# A 91-residue minibinder against tellurite resistance protein TerB

The target is tellurite resistance protein TerB from Cyanobacteriota.

Target sequence: MNLELNSAQAFMALGIAIISADGRCTSEETETLLKLFKTFKLMTCSSEEECEQNWESIFNTTFDKLKKAFPKRQMSFSEAHLDILLPIVERSVPAESHEALFHFAVAIAVSDGLDAREKVILDRLQKDFKIQLTDDYQVLLETANVAVGRVC

Starting binder sequence: SMLEMVDEDERMYERLKEKFKGDPELSRILRKLKKLLEKQRATAEELTALMEAAEKGGGDADPEYVNYLFQRHMILTFIIQAIGSILSRLN

Modelled complex:
């Protein structure tokens, strides 16, 4: 396996893994991912048009890298896939940006209607990256847990 | 502006508080959200005052402290809006 990502691609790879957690990747989920990628300002551009082109290019490049690294017949990321992907993401994103990465992941999961599979990915991310959560984030996680319980 | 965004977030909170006033569990979460909003406003007010002082004469504000306040405001705003989004989707 020779999967190399820059920091922006690592954010995008994690985003793709979250939106495809249920084994599907719709155009609506992809558009939401790109909107959040822009909102988090994960790169700078000289114009709005350039920003949109660059963000879509990052998505397409990252998606193609993930297809090559993992079998094409599998759309969702299993725990075995995350065992490979998460260390790569960790190394590709500076440690001081790991909290921002977690925020990005939570935003995607919330926008997609947080479910148990997405919650597992978030829990893995928090544990594996040793993210220290402030009291402020604890309120967000408590809210997410209540929301998951009410879906059932 | 920053304070206009804080005003919008506070209006969102008031709508959610009314929507869920008969729900003890969500009311408890909403009380915690209100404390976050208080922090958000305080941070935004301090940052605005420092930026206005800098415009008038190069002020005494440490650029690293201004950046810290900006980042803190952005993080608080994200958390508040994420909680709001989750709660708005509940029936």
């Amino acid at each position: 396996m020779n999967l190399e990502l820059n920091s922006a691609q690592a954010f995008m790879a994690l985003g793709i893994a979250i939106i495809s957690a249920d084994g599907r990747c719709t155009s609506e989920e992809t558009e939401t991912l790109l909107k959040l990628f822009k909102t988090f300002k994960l790169m700078t551009c000289s114009s709005e048009e350039e920003c949109e082109q660059n963000w879509e290019s990052i998505f397409n490049t990252t998606f193609d890298k993930l297809k090559k690294a993992f079998p094409k017949r599998q759309m969702s990321f299993s725990e075995a896939h995350l065992d490979i992907l998460l260390p790569i993401v960790e190394r590709s994103v500076p440690a001081e940006s790991h909290e921002a990465l977690f925020h990005f992941a939570v935003a995607i999961a919330v926008s997609d209607g947080l479910d148990a599979r997405e919650k597992v990915i978030l829990d893995r991310l928090q544990k594996d990256f040793k993210i220290q959560l402030t009291d402020d984030y604890q309120v967000l996680l408590e809210t997410a847990n209540v929301a998951v319980g009410r879906v059932c | 502006s920053m304070l206009e965004m804080v005003d919008e977030d506070e209006r969102m909170y008031e709508r959610l508080k009314e929507k869920f006033k008969g729900d003890p569990e969500l009311s408890r979460i909403l009380r915690k959200l209100k404390k976050l909003l208080e922090k958000q406003r305080a941070t935004a007010e301090e940052l605005t005052a420092l930026m206005e002082a800098a415009e008038k004469g190069g002020g005494d504000a440490d650029p690293e402290y201004v950046n810290y306040l900006f980042q803190r405001h952005m993080i608080l705003t994200f958390i508040i809006q994420a909680i709001g989004s989750i709660l708005s989707r509940l029936n």

All structures and binding effects described here come from computation rather than measurement.

## I83A

I83, in the binder's third helix, packs against target V139, L140 and T143. The design carrying I83A is predicted to outperform the starting binder and becomes the running best. Alanine touches only T143, but binder L76 now reaches target D136, and binder R89 reaches target G113. A smaller side chain may let the helix settle more comfortably.

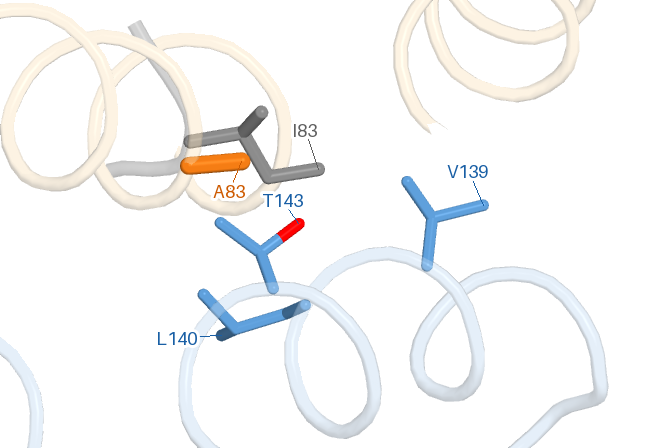
I83A beside target V139, L140 and T143, with the old side chain gray, the new one orange and target residues blue. These views use one predicted model apiece and draw its polar contacts as dashes; the text goes by what most predictions agree on, which may be fewer bonds.

## K17L and I79K

Binder K17, in the first helix, has no steady target contact, while I79, in the third, packs against target D136 and Y137. Relative to the running best, K17L with I79K strengthens the predicted association, and both are carried forward.

L17 also stays off the target. K79 lies against target H103 and D136 and hydrogen-bonds to T134, a polar setting that plausibly suits lysine. Elsewhere, binder M5 and F70 gain contacts with target T39 and M43, while L76 and A83 lose theirs. This design cannot divide the credit between the replacements.

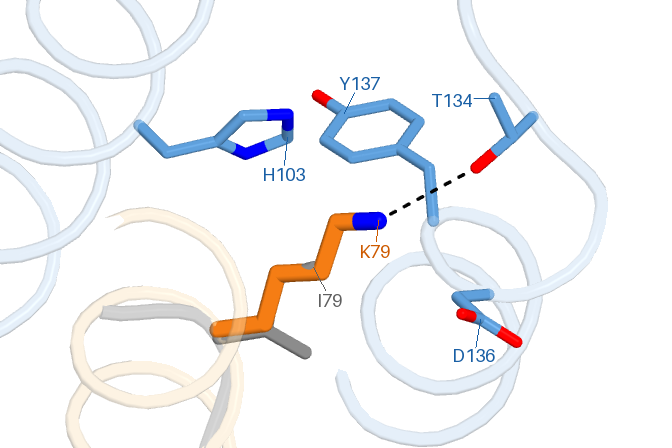
I79K with target H103, T134, D136 and Y137, the old binder laid onto the new pose.

## K32R

K32, in the binder's second helix, forms a salt bridge with target E142. K32R is expected to leave affinity about the same and is not adopted. Arginine packs against target V139 without the bridge, which suggests that this particular pairing is replaceable.

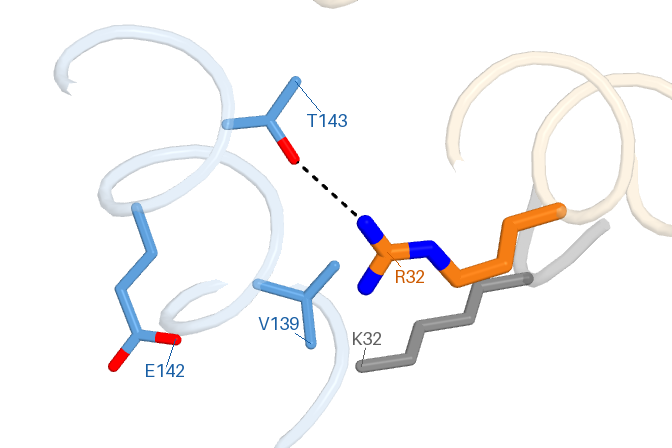
K32R with target V139, E142 and T143.

## I29W

I29, also in the second helix, rests on target T143 and V146. With I29W, predicted binding worsens sharply, so isoleucine stays. The variant finds no reliable binding arrangement, leaving its contacts unknown. The broad, rigid indole probably cannot fit between the helices.

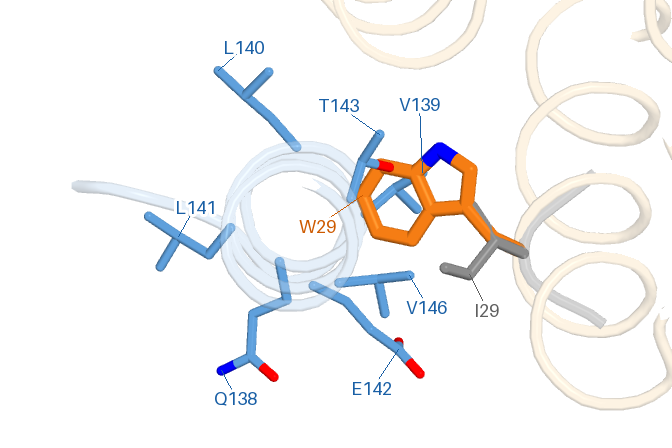
I29W laid onto the earlier design's pose, with target Q138 through T143 and V146.

## Q81Y and A82L

In the binder's third helix, Q81 touches target L36, and A82 sits against target A107 and L140. In predicted binding, Q81Y with A82L is a large step backward, and neither is kept. The complex can no longer be modelled with confidence. Both replacements add bulk, so crowding is a reasonable guess, but either could be responsible.

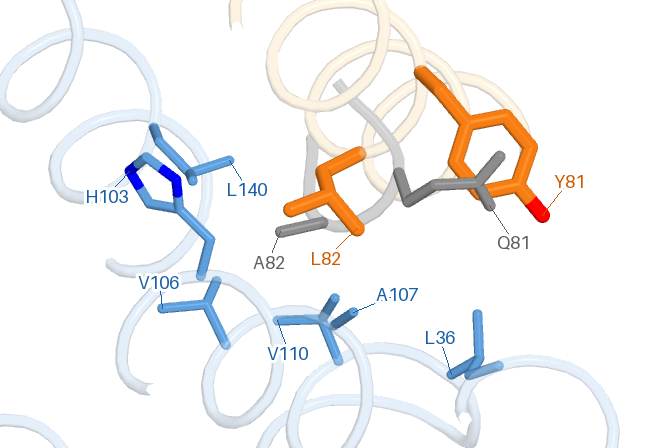
Q81Y and A82L with target L36, H103, V106, A107, V110 and L140.

## L16A

L16, in the binder's first helix, makes no lasting contact with the target. The design carrying L16A is predicted to outperform the running best by a wide margin and takes its place.

Alanine does not touch the target either, yet the second helix changes partners. Binder R28 gains target V139, I29 exchanges V146 for V139 and L140, and L26 leaves V146 and R150. Altered packing within the binder may reposition that helix, although the contacts alone do not explain so large a gain.

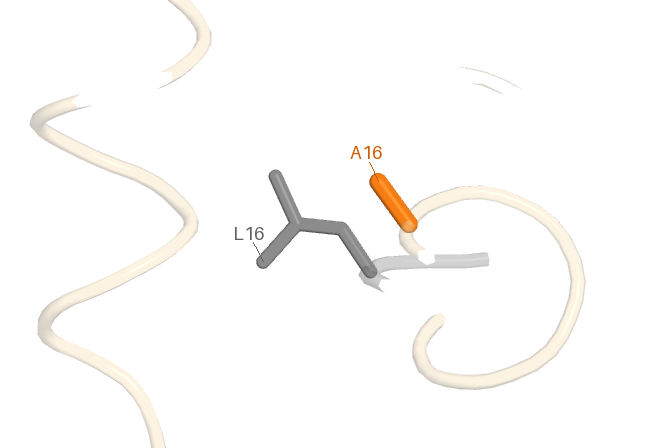
L16A, with no target residue close enough to be drawn.

## K32H

Binder K32 now forms a salt bridge with target D135 and packs against D136 and V139. Relative to the running best, K32H scarcely alters the predicted association, and lysine is retained. Histidine touches all three residues without a bridge, again suggesting that ion pairing here is dispensable.

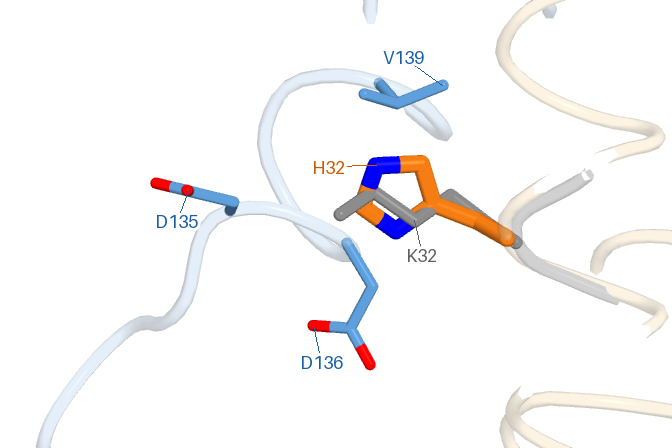
K32H with target D135, D136 and V139.

## R89Y

R89, near the end of the binder's third helix, lies against D112 in a target loop. R89Y is expected to lower affinity greatly and is discarded. No dependable pose emerges. Tyrosine removes a positive charge beside an aspartate and substitutes a stiff ring for a flexible chain, and either change could be costly.

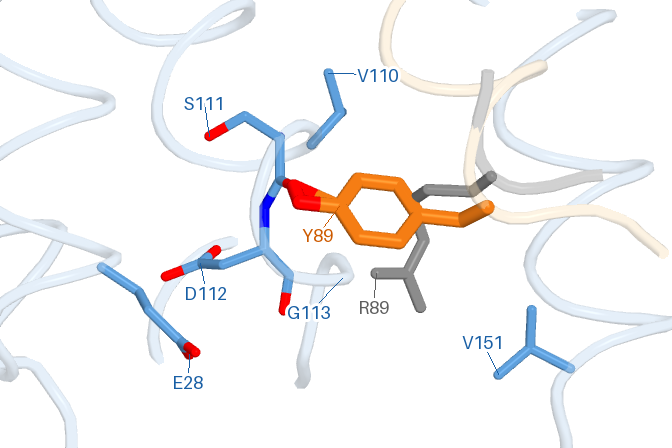
R89Y with target E28, V110, S111, D112, G113 and V151.

## E25A

E25, early in the binder's second helix, packs against target V146 and forms a salt bridge with R150. With E25A, predicted binding holds, and the running best is unchanged. Alanine only grazes those residues. The bridge may be worth little because water competes for both charges, or because binder D23 also pairs with R150.

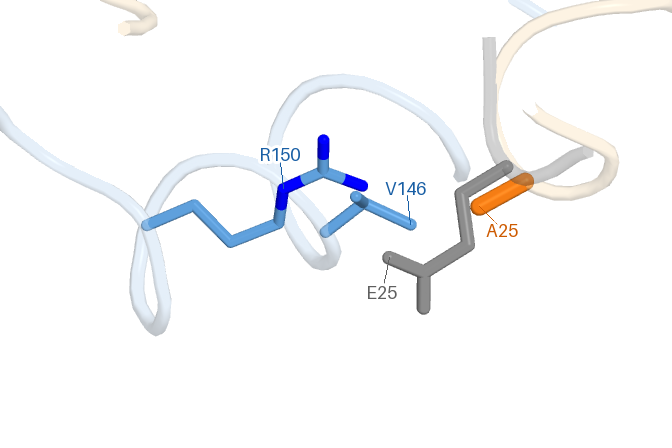
E25A with target V146 and R150.

## R28M and R89Y

Binder R28, in the second helix, touches target V139 and forms a salt bridge with E142, while R89 meets target D112. In predicted binding, R28M with R89Y falls far behind the running best, and both are dropped. The binder's placement is again uncertain. Since R89Y alone has a similar effect, the result says little about R28M.

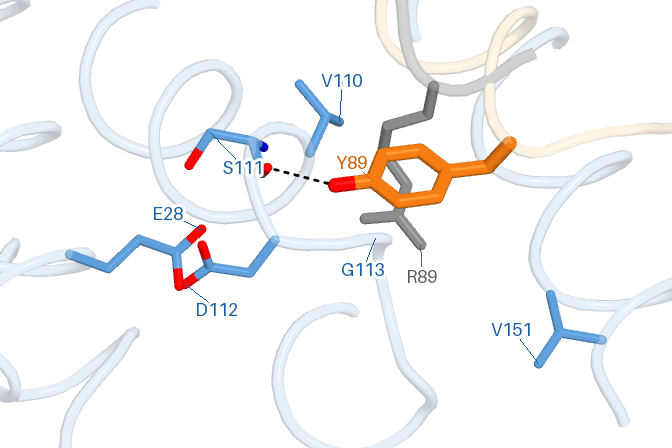
R89Y with target E28, V110, S111, D112, G113 and V151.

## I29M

Binder I29 now packs against target V139, L140 and T143. The design carrying I29M is predicted to roughly match the running best, which keeps isoleucine. Methionine retains the same partners. Its slim, flexible chain presumably adapts to the space, whereas tryptophan, tried before L16A, apparently could not.

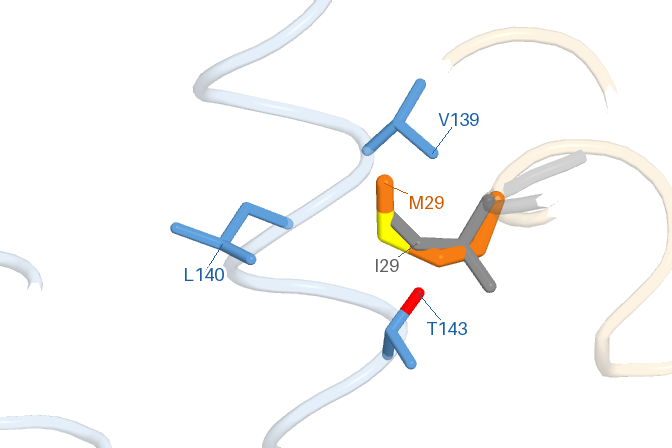
I29M with target V139, L140 and T143.

## I75V and R89K

In the binder's third helix, I75 contacts target E99, A100 and H103, and R89 contacts target D112. Relative to the running best, I75V with R89K leaves the predicted association much the same, and neither is adopted.

Valine keeps isoleucine's partners. Lysine turns to target S111, packing against it and hydrogen-bonding to its backbone. Elsewhere, binder F70 gains target T44, and F78 loses target L36. Compared with tyrosine, lysine preserves both charge and flexibility, which may explain why it is tolerated.

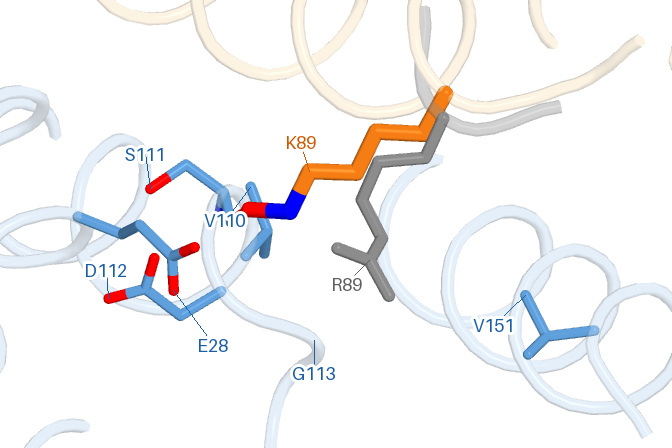
R89K with target E28, V110, S111, D112, G113 and V151.

## K79V

Binder K79 packs against target H103 and D136, now forming a salt bridge with the latter. K79V is expected to reduce affinity substantially, so lysine remains.

Valine contacts target Y137 and L140 instead, and the pose shifts. Binder R28 and I29 lose the contacts gained with L16A, while I29 returns to target V146 and K32 to E142. Lysine's reach and charge seem to help anchor the binder, consistent with the earlier gain when I79K accompanied K17L.

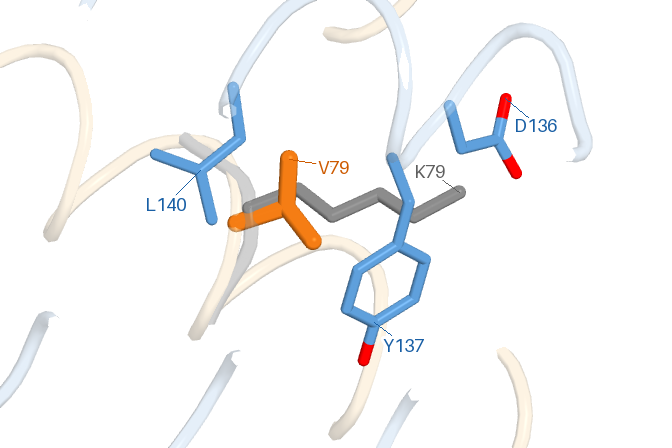
K79V with target D136, Y137 and L140, the old binder laid onto the new pose.

## I75V

Binder I75, resting on target E99, A100 and H103, is here replaced on its own. With I75V, predicted binding holds steady, and the replacement is not carried forward. Valine meets the same residues, so isoleucine's extra carbon appears unnecessary. This also suggests that R89K was close to neutral in the earlier pair.

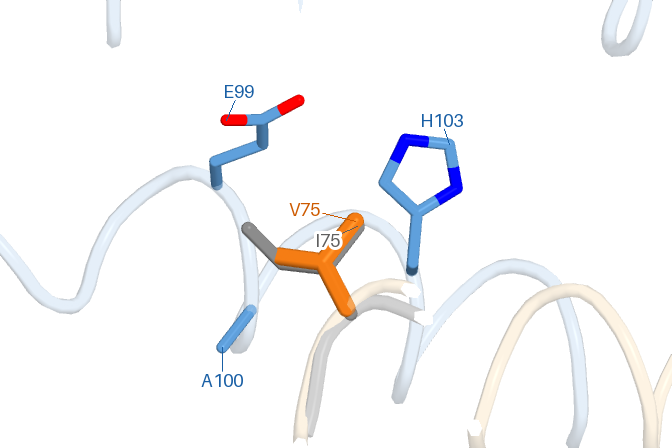
I75V with target E99, A100 and H103.

## I75V and L90V

I75 sits against target E99, A100 and H103, while L90, at the tip of the same binder helix, touches target A147 and R150. In predicted binding, I75V with L90V is neither a clear gain nor a loss, and the running best stands. Both valines keep the original partners, suggesting that smaller aliphatic groups suffice at these sites.

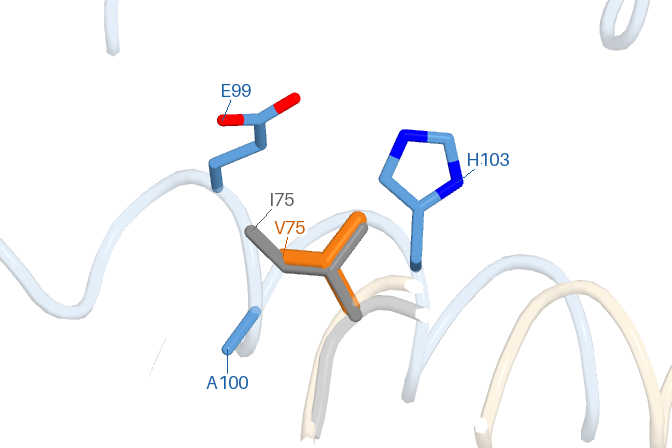
I75V with target E99, A100 and H103.

## What the target wants from a binder

The best design overall carries L16A, K17L, I79K and I83A. It is predicted to bind far better than the starting binder, with a confidently modelled interface.

Final binder sequence: SMLEMVDEDERMYERALEKFKGDPELSRILRKLKKLLEKQRATAEELTALMEAAEKGGGDADPEYVNYLFQRHMILTFKIQAAGSILSRLN

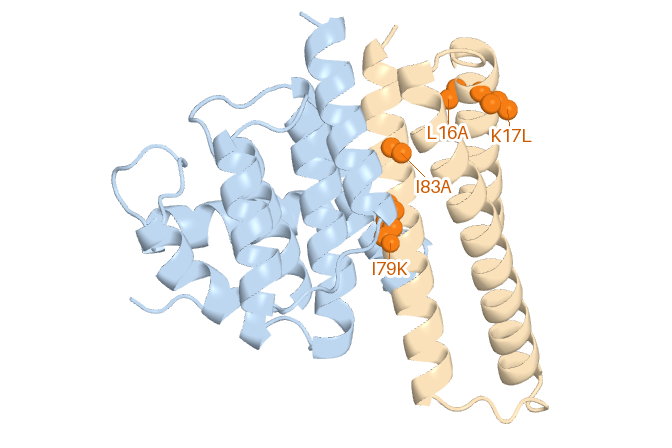
The final complex, with the target pale blue, the binder pale orange and side chains that differ from the start shown as orange spheres.

The binder's third helix carries most of the modelled interface. M74 and F78 cover a largely hydrophobic target surface including L36, F40, M43, A100 and F104, while A82 and I86 meet target A107, V110, L140, T143 and A144. Of these binder residues, only A82 is varied, and never alone, so their roles are inferred mainly from structure. The second helix adds I29 against target V139, L140 and T143.

The predictions favor modest size where helices meet: alanine at binder position 83, isoleucine or methionine at 29, and aliphatic residues as small as valine at 75 and 90. They favor lysine at 79, beside target D136, and arginine or lysine at 89, near target S111 and D112. The salt bridges from binder positions 25 and 32 appear optional. Away from the interface, alanine is strongly favored over leucine at 16.

The replacements to avoid, according to the predictions, are tryptophan at 29, valine at 79, tyrosine at 89, and the combination of tyrosine at 81 with leucine at 82.